Side-chain changes in a minibinder for an Aeromicrobium glyoxalase

Target sequence: MTVEEGADQRPWLDHIGFAVPDIGPAAELVMSALGGEFQRGGDNHDYGFRTAQFHLRGEVKLELLQPVDPGSDLQRFLDERGPGVHHVTFLTDDVVGLERDLTSCGYRTTGTKLDDPNWRETYLGPSQGLGTVLQFADTVLDWHTPWPGIELADVMAGALTWDGARLRR

Starting binder sequence: SEDDAEIQAELDEYLEMVDDGDFNLDDARRAFEEFKDELDERDRRFFKKALRRYDEGGSNSSEDFAFWARSALNLVLRDLRRR

Predicted structure:
């Protein structure tokens, strides 16, 4: 496999996701001490959690995840393990190719979803040697600039909802 | 500048088409060819990748396409403001 002109085909670290009981105090730490700039966030009703992403220096993001459904897997994570790293996300130009490379090396992928042209993804579970969930994705959306017209306060009020990779009021 | 104002007016027209539901893949290809030199390298690659993916006919809805289109046109605006 040859490297195409003008492209580095290696995946890159997009964000580290932390499970927290409450985004509010956690966001104050991120913004005040770590220089985080709010990027986007909202409620994921399919999985019962609320997210907020913050851009840190060096094009890395930190994501905070708070349960909003007491029955959610995220609430179970908090009950069993307390706050902590929930997942790490890498972006790539071609997640289908990456998934194929992972399986050819003997890793078992899970949660593969390829039907949303704006966001395609696959995962490695914690047992695959790194001890946390690794998310791999590709996107055709601008994932590196703040979402226009929203603020962290909107997220904290529950005013925003994820619909796939789209954020809507 | 005069060129920037003309580019802005054309982008505003395309964004209106997106909001009205009148922006299709051929429009996106035209916009790319018209504005590709205004995009920085990273943004140009994202726009081009998206055109290829939508051209290949994957599962998509008009809402997914419109959402992408608005994002892509705003990348042109952002890159225009940065130079």
């Amino acid at each position: 496999m040859t490297v195409e002109e003008g492209a580095d085909q290696r995946p890159w670290l997009d964000h580290i996701g932390f499970a927290v009981p409450d985004i509010g105090p956690a966001a104050e730490l991120v913004m005040s001490a770590l220089g985080g700039e709010f990027q986007r966030g909202g409620d994921n009703h399919d999985y019962g959690f609320r997210t907020a992403q913050f851009h840190l220096r060096g094009e890395v993001k930190l994501e905070l995840l708070q349960p909003v459904d007491p029955g959610s897997d995220l609430q179970r994570f908090l009950d069993e393990r307390g706050p902590g790293v929930h997942h790490v996300t890498f972006l790539t130009d071609d997640v289908v190719g990456l998934e194929r490379d992972l399986t050819s090396c003997g890793y078992r992928t899970t949660g593969t979803k390829l039907d949303d042209p704006n966001w395609r993804e696959t995962y490695l579970g914690p047992s695959q040697g790194l001890g946390t969930v690794l998310q791999f994705a590709d996107t055709v959306l601008d994932w590196h600039t703040p979402w226009p017209g929203i603020e962290l306060a909107d997220v904290m009020a529950g005013a925003l909802t994820w619909d796939g990779a789209r954020l809507r009021r | 500048s005069e060129d920037d104002a003309e580019i802005q007016a054309e982008l505003d027209e395309y964004l209106e088409m997106v909001d009205d539901g009148d922006f299709n893949l051929d429009d996106a290809r035209r916009a790319f060819e018209e504005f590709k030199d205004e995009l920085d390298e990273r943004d140009r690659r994202f726009f081009k990748k998206a055109l290829r993916r939508y051209d290949e006919g994957g599962s998509n809805s008009s809402e997914d396409f419109a959402f992408w289109a608005r994002s892509a046109l705003n990348l042109v605006l952002r890159d225009l403001r940065r130079r």

The target is a glyoxalase from Aeromicrobium, and the binder has 83 residues. The site lies mostly in the target's C-terminal region, where the loop residues Asp116 to Asn118 and Val140 to Asp142 accompany the strand residues Arg120, Asp138 and Arg166. All structures and binding effects described here are computed, not measured. Each mutant carries one mutation in the binder and is compared with its parent, the best design up to that point.

(1) What Ser71Asn produces is far tighter predicted binding. The starting binder cannot be placed on the target with confidence. In the mutant, Asn71 on helix 4 packs against the target's Leu141 and hydrogen-bonds to the backbone of its Asp142. The amide reaches farther than the serine hydroxyl, which may let it anchor the helix to this loop. This mutant becomes the parent.

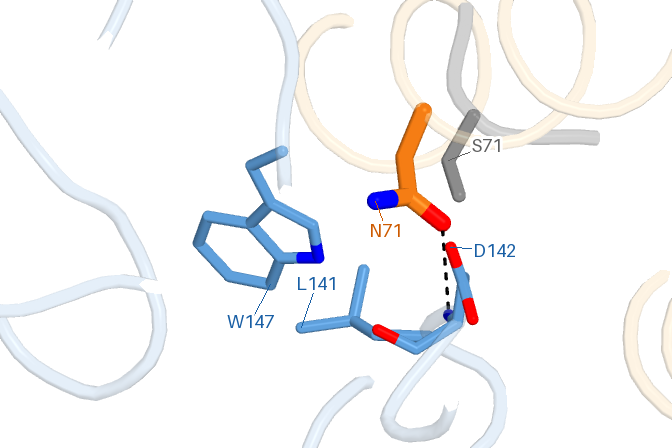
Ser71Asn near the target's Leu141, Asp142 and Trp147, with the old side chain in gray, the new one in orange and target residues in blue. These views use one predicted model apiece and draw its polar contacts as dashes; the text goes by what most predictions agree on, which may be fewer bonds.

(2) If the binder is given Asn71Arg, it is predicted to bind far worse. The pose, which had included Asn71's contacts with the target's Leu141 and Asp142, becomes uncertain. Arginine might seem a natural partner for Asp142, but the hydrogen bond was to that residue's backbone, and a long, charged side chain probably cannot reproduce it. Asn71 stays.

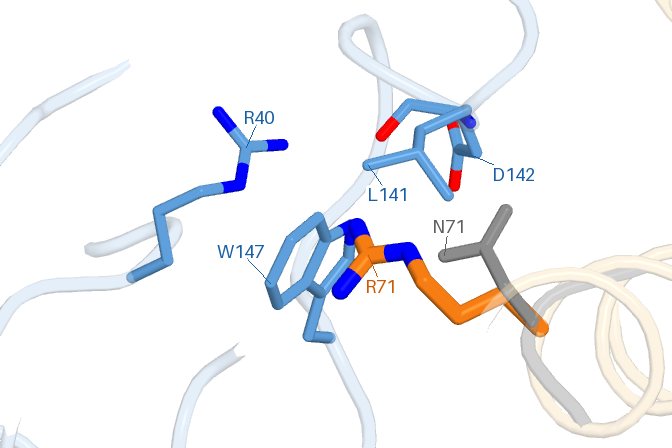
Asn71Arg laid onto the parent's pose, with the target's Arg40, Leu141, Asp142 and Trp147.

(3) The Asp64Leu mutant loses predicted affinity. Asp64, on helix 4, forms a salt bridge with the target's Arg166 while lying near the like-charged Asp116. Leucine packs on Asp116 and keeps a backbone hydrogen bond to the target's Asn118, but cannot form the bridge. Elsewhere, binder Arg52 pairs with target Glu4, and binder Asn74 leaves target Pro148. The lost bridge seems to outweigh any relief from repulsion, and Asp64 is retained.

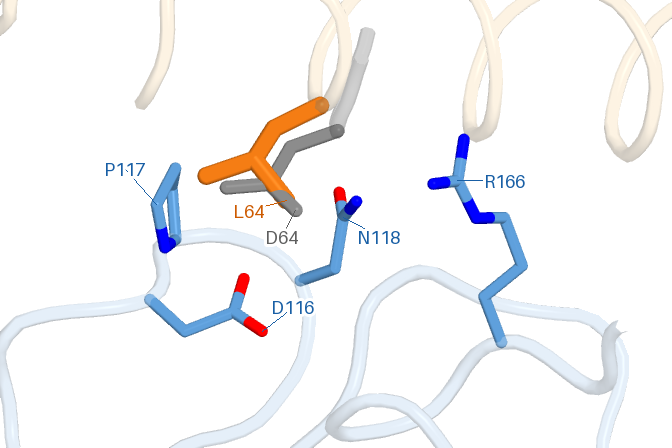
Asp64Leu with the target's Asp116, Pro117, Asn118 and Arg166.

(4) Consider Arg53Val, which greatly worsens predicted binding. From helix 3, Arg53 makes a salt bridge with the target's Asp138, hydrogen-bonds to the backbone of Pro117, and packs on Pro117 and Val140, despite the nearby positive charge of target Arg120. Valine has neither the reach nor the polar tip for this combination, which probably explains why no reliable pose remains. The parent is unchanged.

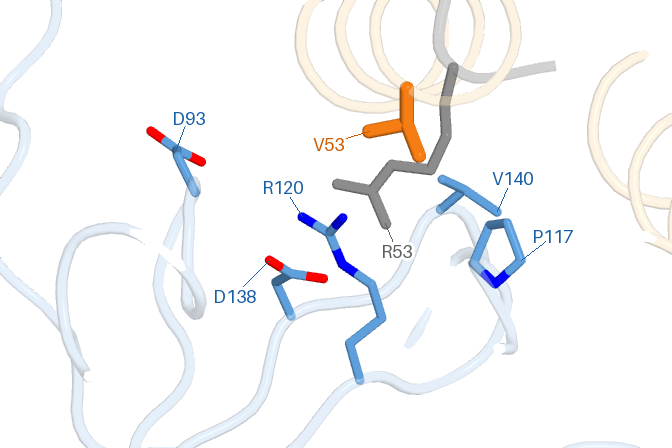
Arg53Val with the target's Pro117, Arg120, Asp138 and Val140.

(5) The Trp68Phe mutant's modelled grip on the target is far looser than before. Trp68, on helix 4, lies against the target's Val140 and Leu141, and with phenylalanine the binder has no settled position. Aromatic character alone is evidently not enough; the broader indole ring may be needed to cover these two hydrophobic residues. Trp68 is kept.

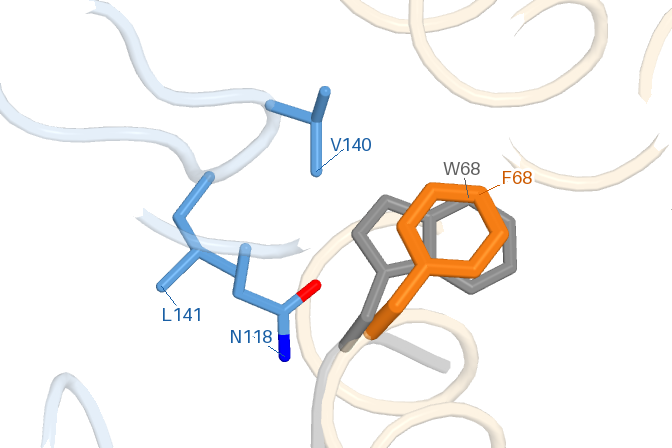
Trp68Phe with the target's Asn118, Val140 and Leu141.

(6) After Ala50Ile, the binder shows a large loss in predicted affinity relative to the parent. The methyl group of Ala50, on helix 3, packs on the target's Val140. Isoleucine would offer more hydrophobic surface, yet the complex can no longer be modelled with confidence. The likely reason is that a branched side chain has no room here, and the mutation is dropped.

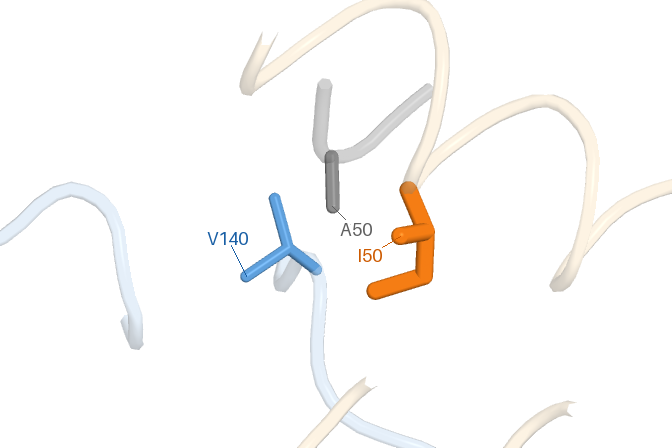
Ala50Ile with the target's Val140.

(7) What Glu41Pro produces is essentially unaltered predicted binding. Glu41, early in helix 3, sits near the target's Glu4, whereas proline makes no lasting contact with the target. Removing this like-charge pairing brings no clear benefit, perhaps because it is peripheral and exposed to water. The parent keeps Glu41.

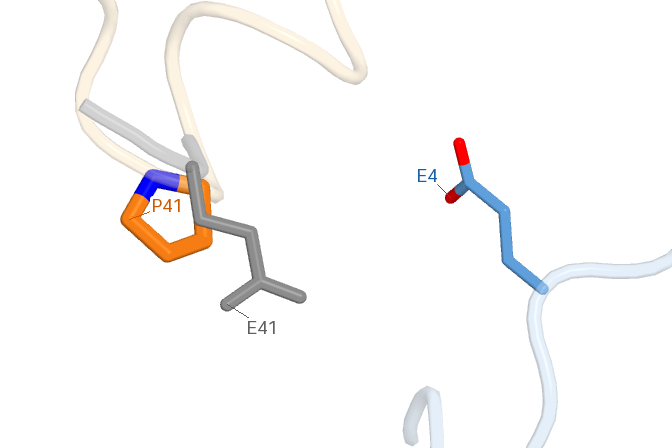
Glu41Pro with the target's Glu4.

(8) Given Asn60Val, the binder is expected to bind far worse. Asn60 lies in the loop between helices 3 and 4 and only grazes the target's Pro117, yet the valine mutant has no dependable pose. So faint a contact does not explain the result. Asparagine adopts backbone conformations that valine resists, so it may be shaping the binder's own loop. Asn60 remains.

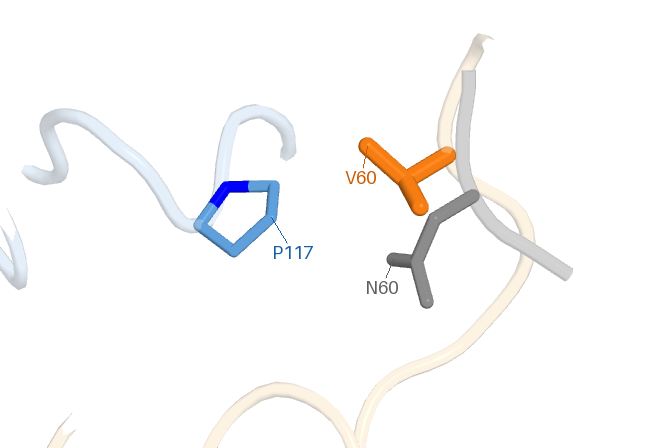
Asn60Val with the target's Pro117.

(9) The Phe67Glu mutant loses much of its predicted affinity. Phe67, on helix 4, packs against the target's Leu141, Trp147, Arg166 and Leu167, a largely hydrophobic patch. Glutamate could in principle pair with Arg166, but no convincing complex emerges. Exchanging the ring for a carboxylate presumably sacrifices the packing and puts a charge in unsuitable surroundings. Phe67 stays.

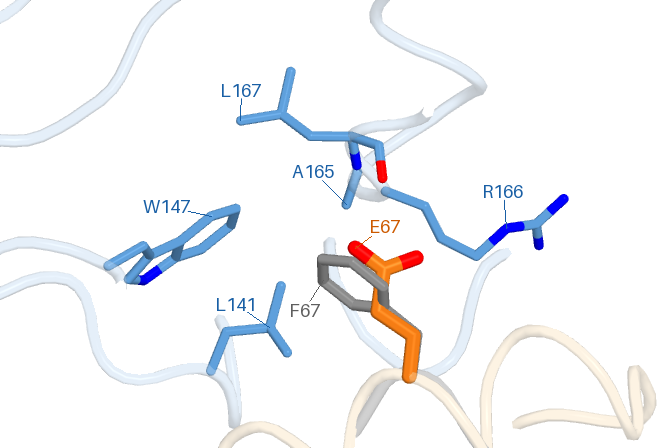
Phe67Glu laid onto the parent's pose, with the target's Leu141, Trp147, Arg166 and Leu167.

(10) Consider Phe46Leu, which improves predicted binding. Phe46, on helix 3, has no persistent contact with the target, while leucine packs on the target's Val140 and Asp142. The smaller, more flexible side chain apparently settles against this loop in a way the rigid ring does not. This mutant, carrying Leu46 and Asn71, becomes the parent.

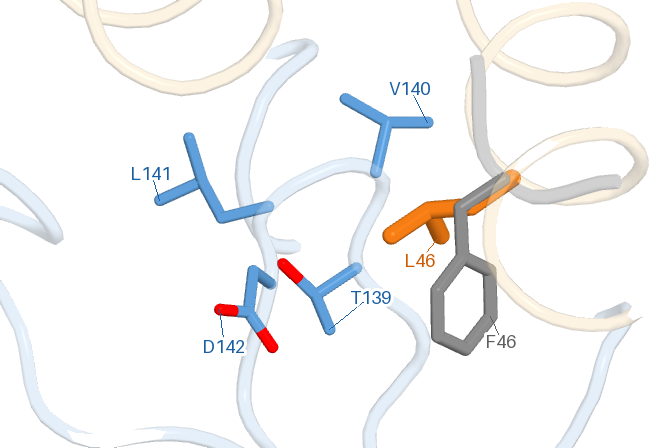
Phe46Leu with the target's Thr139, Val140, Leu141 and Asp142.

(11) The Lys49His mutant's predicted hold on the target is much weaker than before. Lys49, on helix 3, packs on the target's Val140 and hydrogen-bonds to the backbone of its Asp93. Histidine, probably too short for these roles, merely brushes both. Binder Trp68 gains a hydrogen bond to the Val140 backbone, but binder Arg53 and Asn74 lose their packing on target Arg120 and Pro148, respectively. Lys49 is retained.

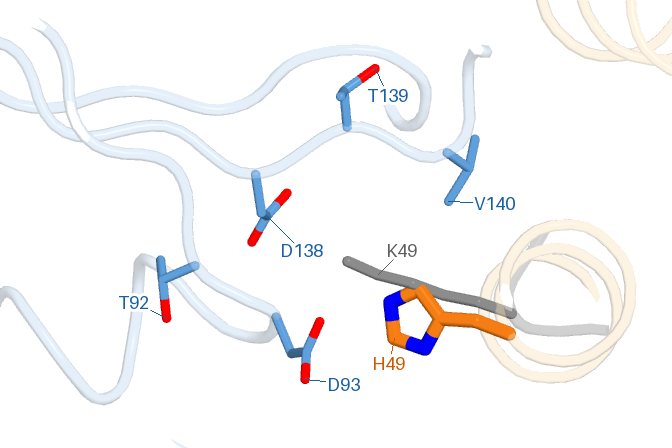
Lys49His with the target's Asp93, Asp138, Thr139 and Val140.

(12) After Ala50Asn, the binder falls far below the parent in predicted affinity. Where alanine rested on the target's Val140, asparagine leaves the binding pose unresolved. A polar side chain thus fails as the hydrophobic isoleucine did. Both are larger than alanine, which points to crowding as the shared cause. The mutation is not carried forward.

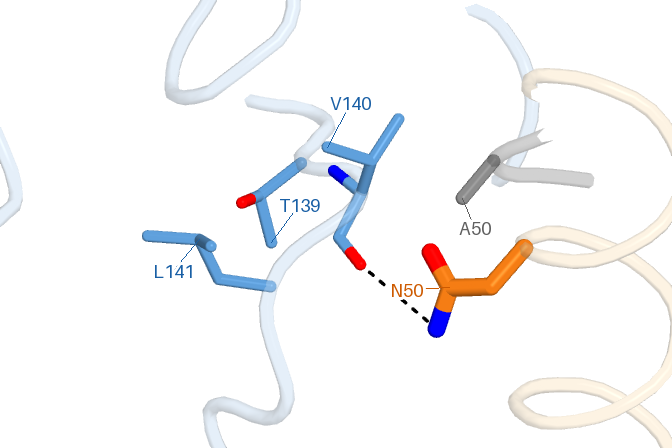
Ala50Asn with the target's Thr139, Val140 and Leu141.

(13) What Glu63Arg produces is weaker predicted binding. Glu63, on helix 4, forms a salt bridge with the target's Arg166. The new arginine packs against Arg166, but sets one positive charge beside another. Turning attraction into repulsion is the likely cost, and together with Asp64Leu it suggests that Arg166 prefers acidic partners. Glu63 is kept.

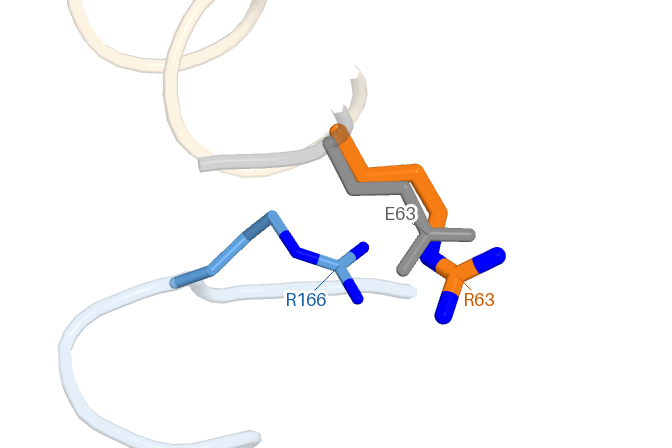
Glu63Arg with the target's Arg166.

(14) If the binder is given Arg52Tyr, it will likely bind the target worse. Neither arginine nor tyrosine at this helix 3 position touches the target consistently, so direct contacts do not account for the change. Binder Asn74 does lose its packing on target Pro148, which might reflect a small shift of the binder. Arg52 stays.

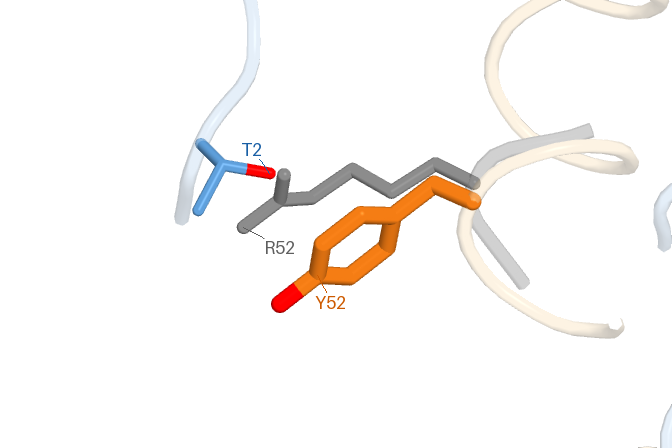
Arg52Tyr with the target's Thr2.

(15) The Arg53Trp mutant suffers a large loss of predicted affinity. In this parent, Arg53 packs on the target's Pro117, Arg120 and Val140, and retains its salt bridge to Asp138 and hydrogen bond to the Pro117 backbone. Tryptophan, like valine, gives no trustworthy pose. Since both a small and a large uncharged residue fail, the position probably depends on arginine's charged tip and flexible reach. The parent stands.

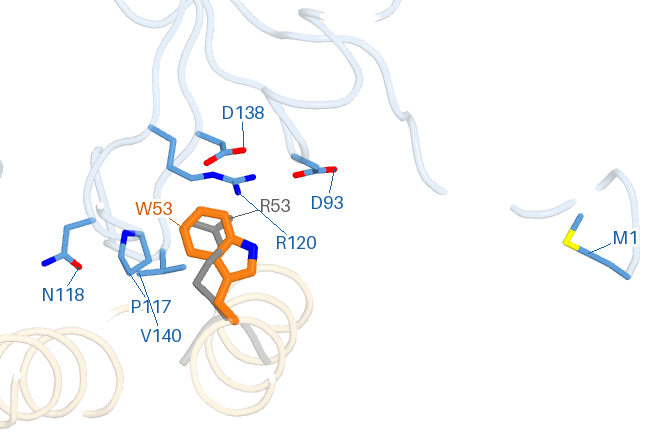
Arg53Trp with the target's Pro117, Arg120, Asp138 and Val140.

(16) Consider Asp64Tyr, which worsens predicted binding. Tyrosine packs on the target's Asp116 and Pro117 and preserves the backbone hydrogen bond to Asn118, but gives up the salt bridge to Arg166. Binder Trp68 and Asn74 also lose their packing on target Leu141 and Pro148, respectively. As with leucine, new packing does not appear to repay the lost charge pair, so Asp64 remains.

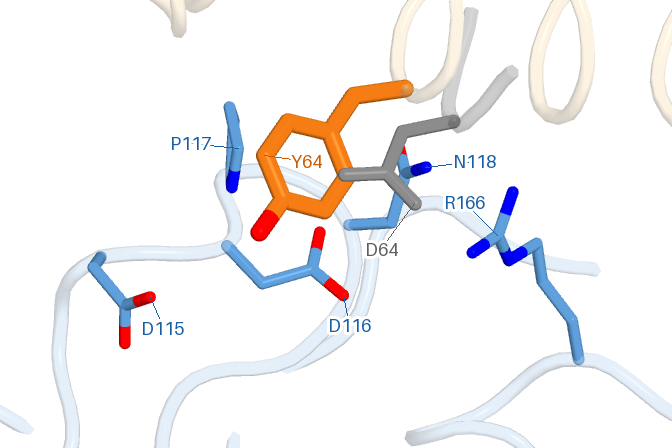
Asp64Tyr with the target's Asp116, Pro117, Asn118 and Arg166.

(17) The Ala50Gly mutant's predicted grip is tighter than the parent's. Alanine packs on the target's Val140, whereas glycine scarcely meets it, so added contact at this position is not the explanation. Taken with the isoleucine and asparagine mutants, the result suggests that even a methyl group is a tight fit, and that removing it lets helix 3 seat more comfortably. The mutation is kept.

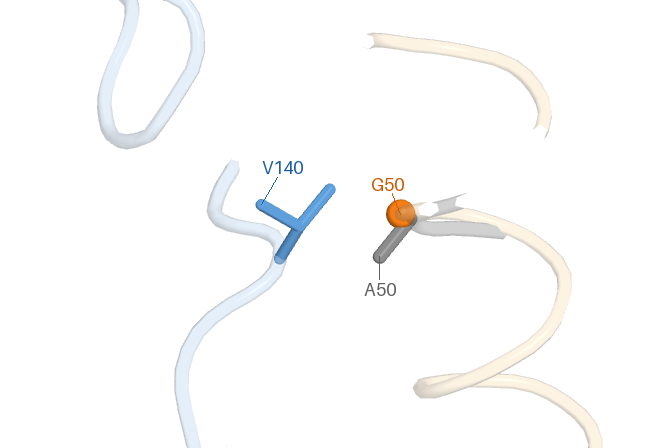
Ala50Gly with the target's Val140.

The best design combines Ser71Asn, Phe46Leu and Ala50Gly. It is predicted to bind far better than the starting binder, and its interface is modelled with confidence.

Final binder sequence: SEDDAEIQAELDEYLEMVDDGDFNLDDARRAFEEFKDELDERDRRLFKKGLRRYDEGGSNSSEDFAFWARNALNLVLRDLRRR

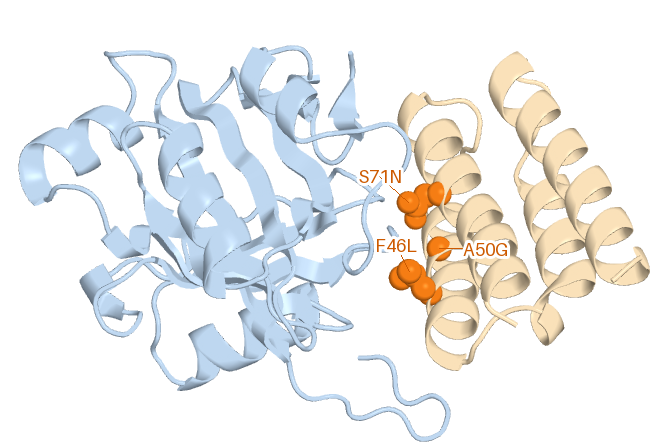
The whole final complex, with the target in pale blue, the binder in pale orange and the side chains that differ from the start as orange spheres.

For this target, the predictions favor a binder whose helices 3 and 4 fit closely around the loop from Val140 to Asp142. The target's Val140 is best met by leucine at binder position 46, the long chain of Lys49 and the broad ring of Trp68, with glycine leaving room at position 50. The patch around target Leu141 and Trp147 suits the aromatic Phe67, while the compact amide of Asn71 supplies a hydrogen bond to the target's Asp142 backbone.

Around this core, the predictions favor complementary charges: binder Arg53 for target Asp138, and binder Glu63 and Asp64 for target Arg166. In the final model, binder Arg42 and Arg78 also form salt bridges with target Glu59 and Asp142, respectively, binder Tyr54 hydrogen-bonds to target Asn118, and binder Leu75 packs on target Asp142, though none of these positions is tested by mutation.

The changes to avoid, according to the predictions, are added bulk at binder position 50, a smaller ring at 68, a shorter side chain at 49, a charge at 67 or 71, and the exchange of a salt bridge for packing at 53, 63 or 64. The binder's Arg52 and Asn60 are also best left in place, although they make little direct contact with the target.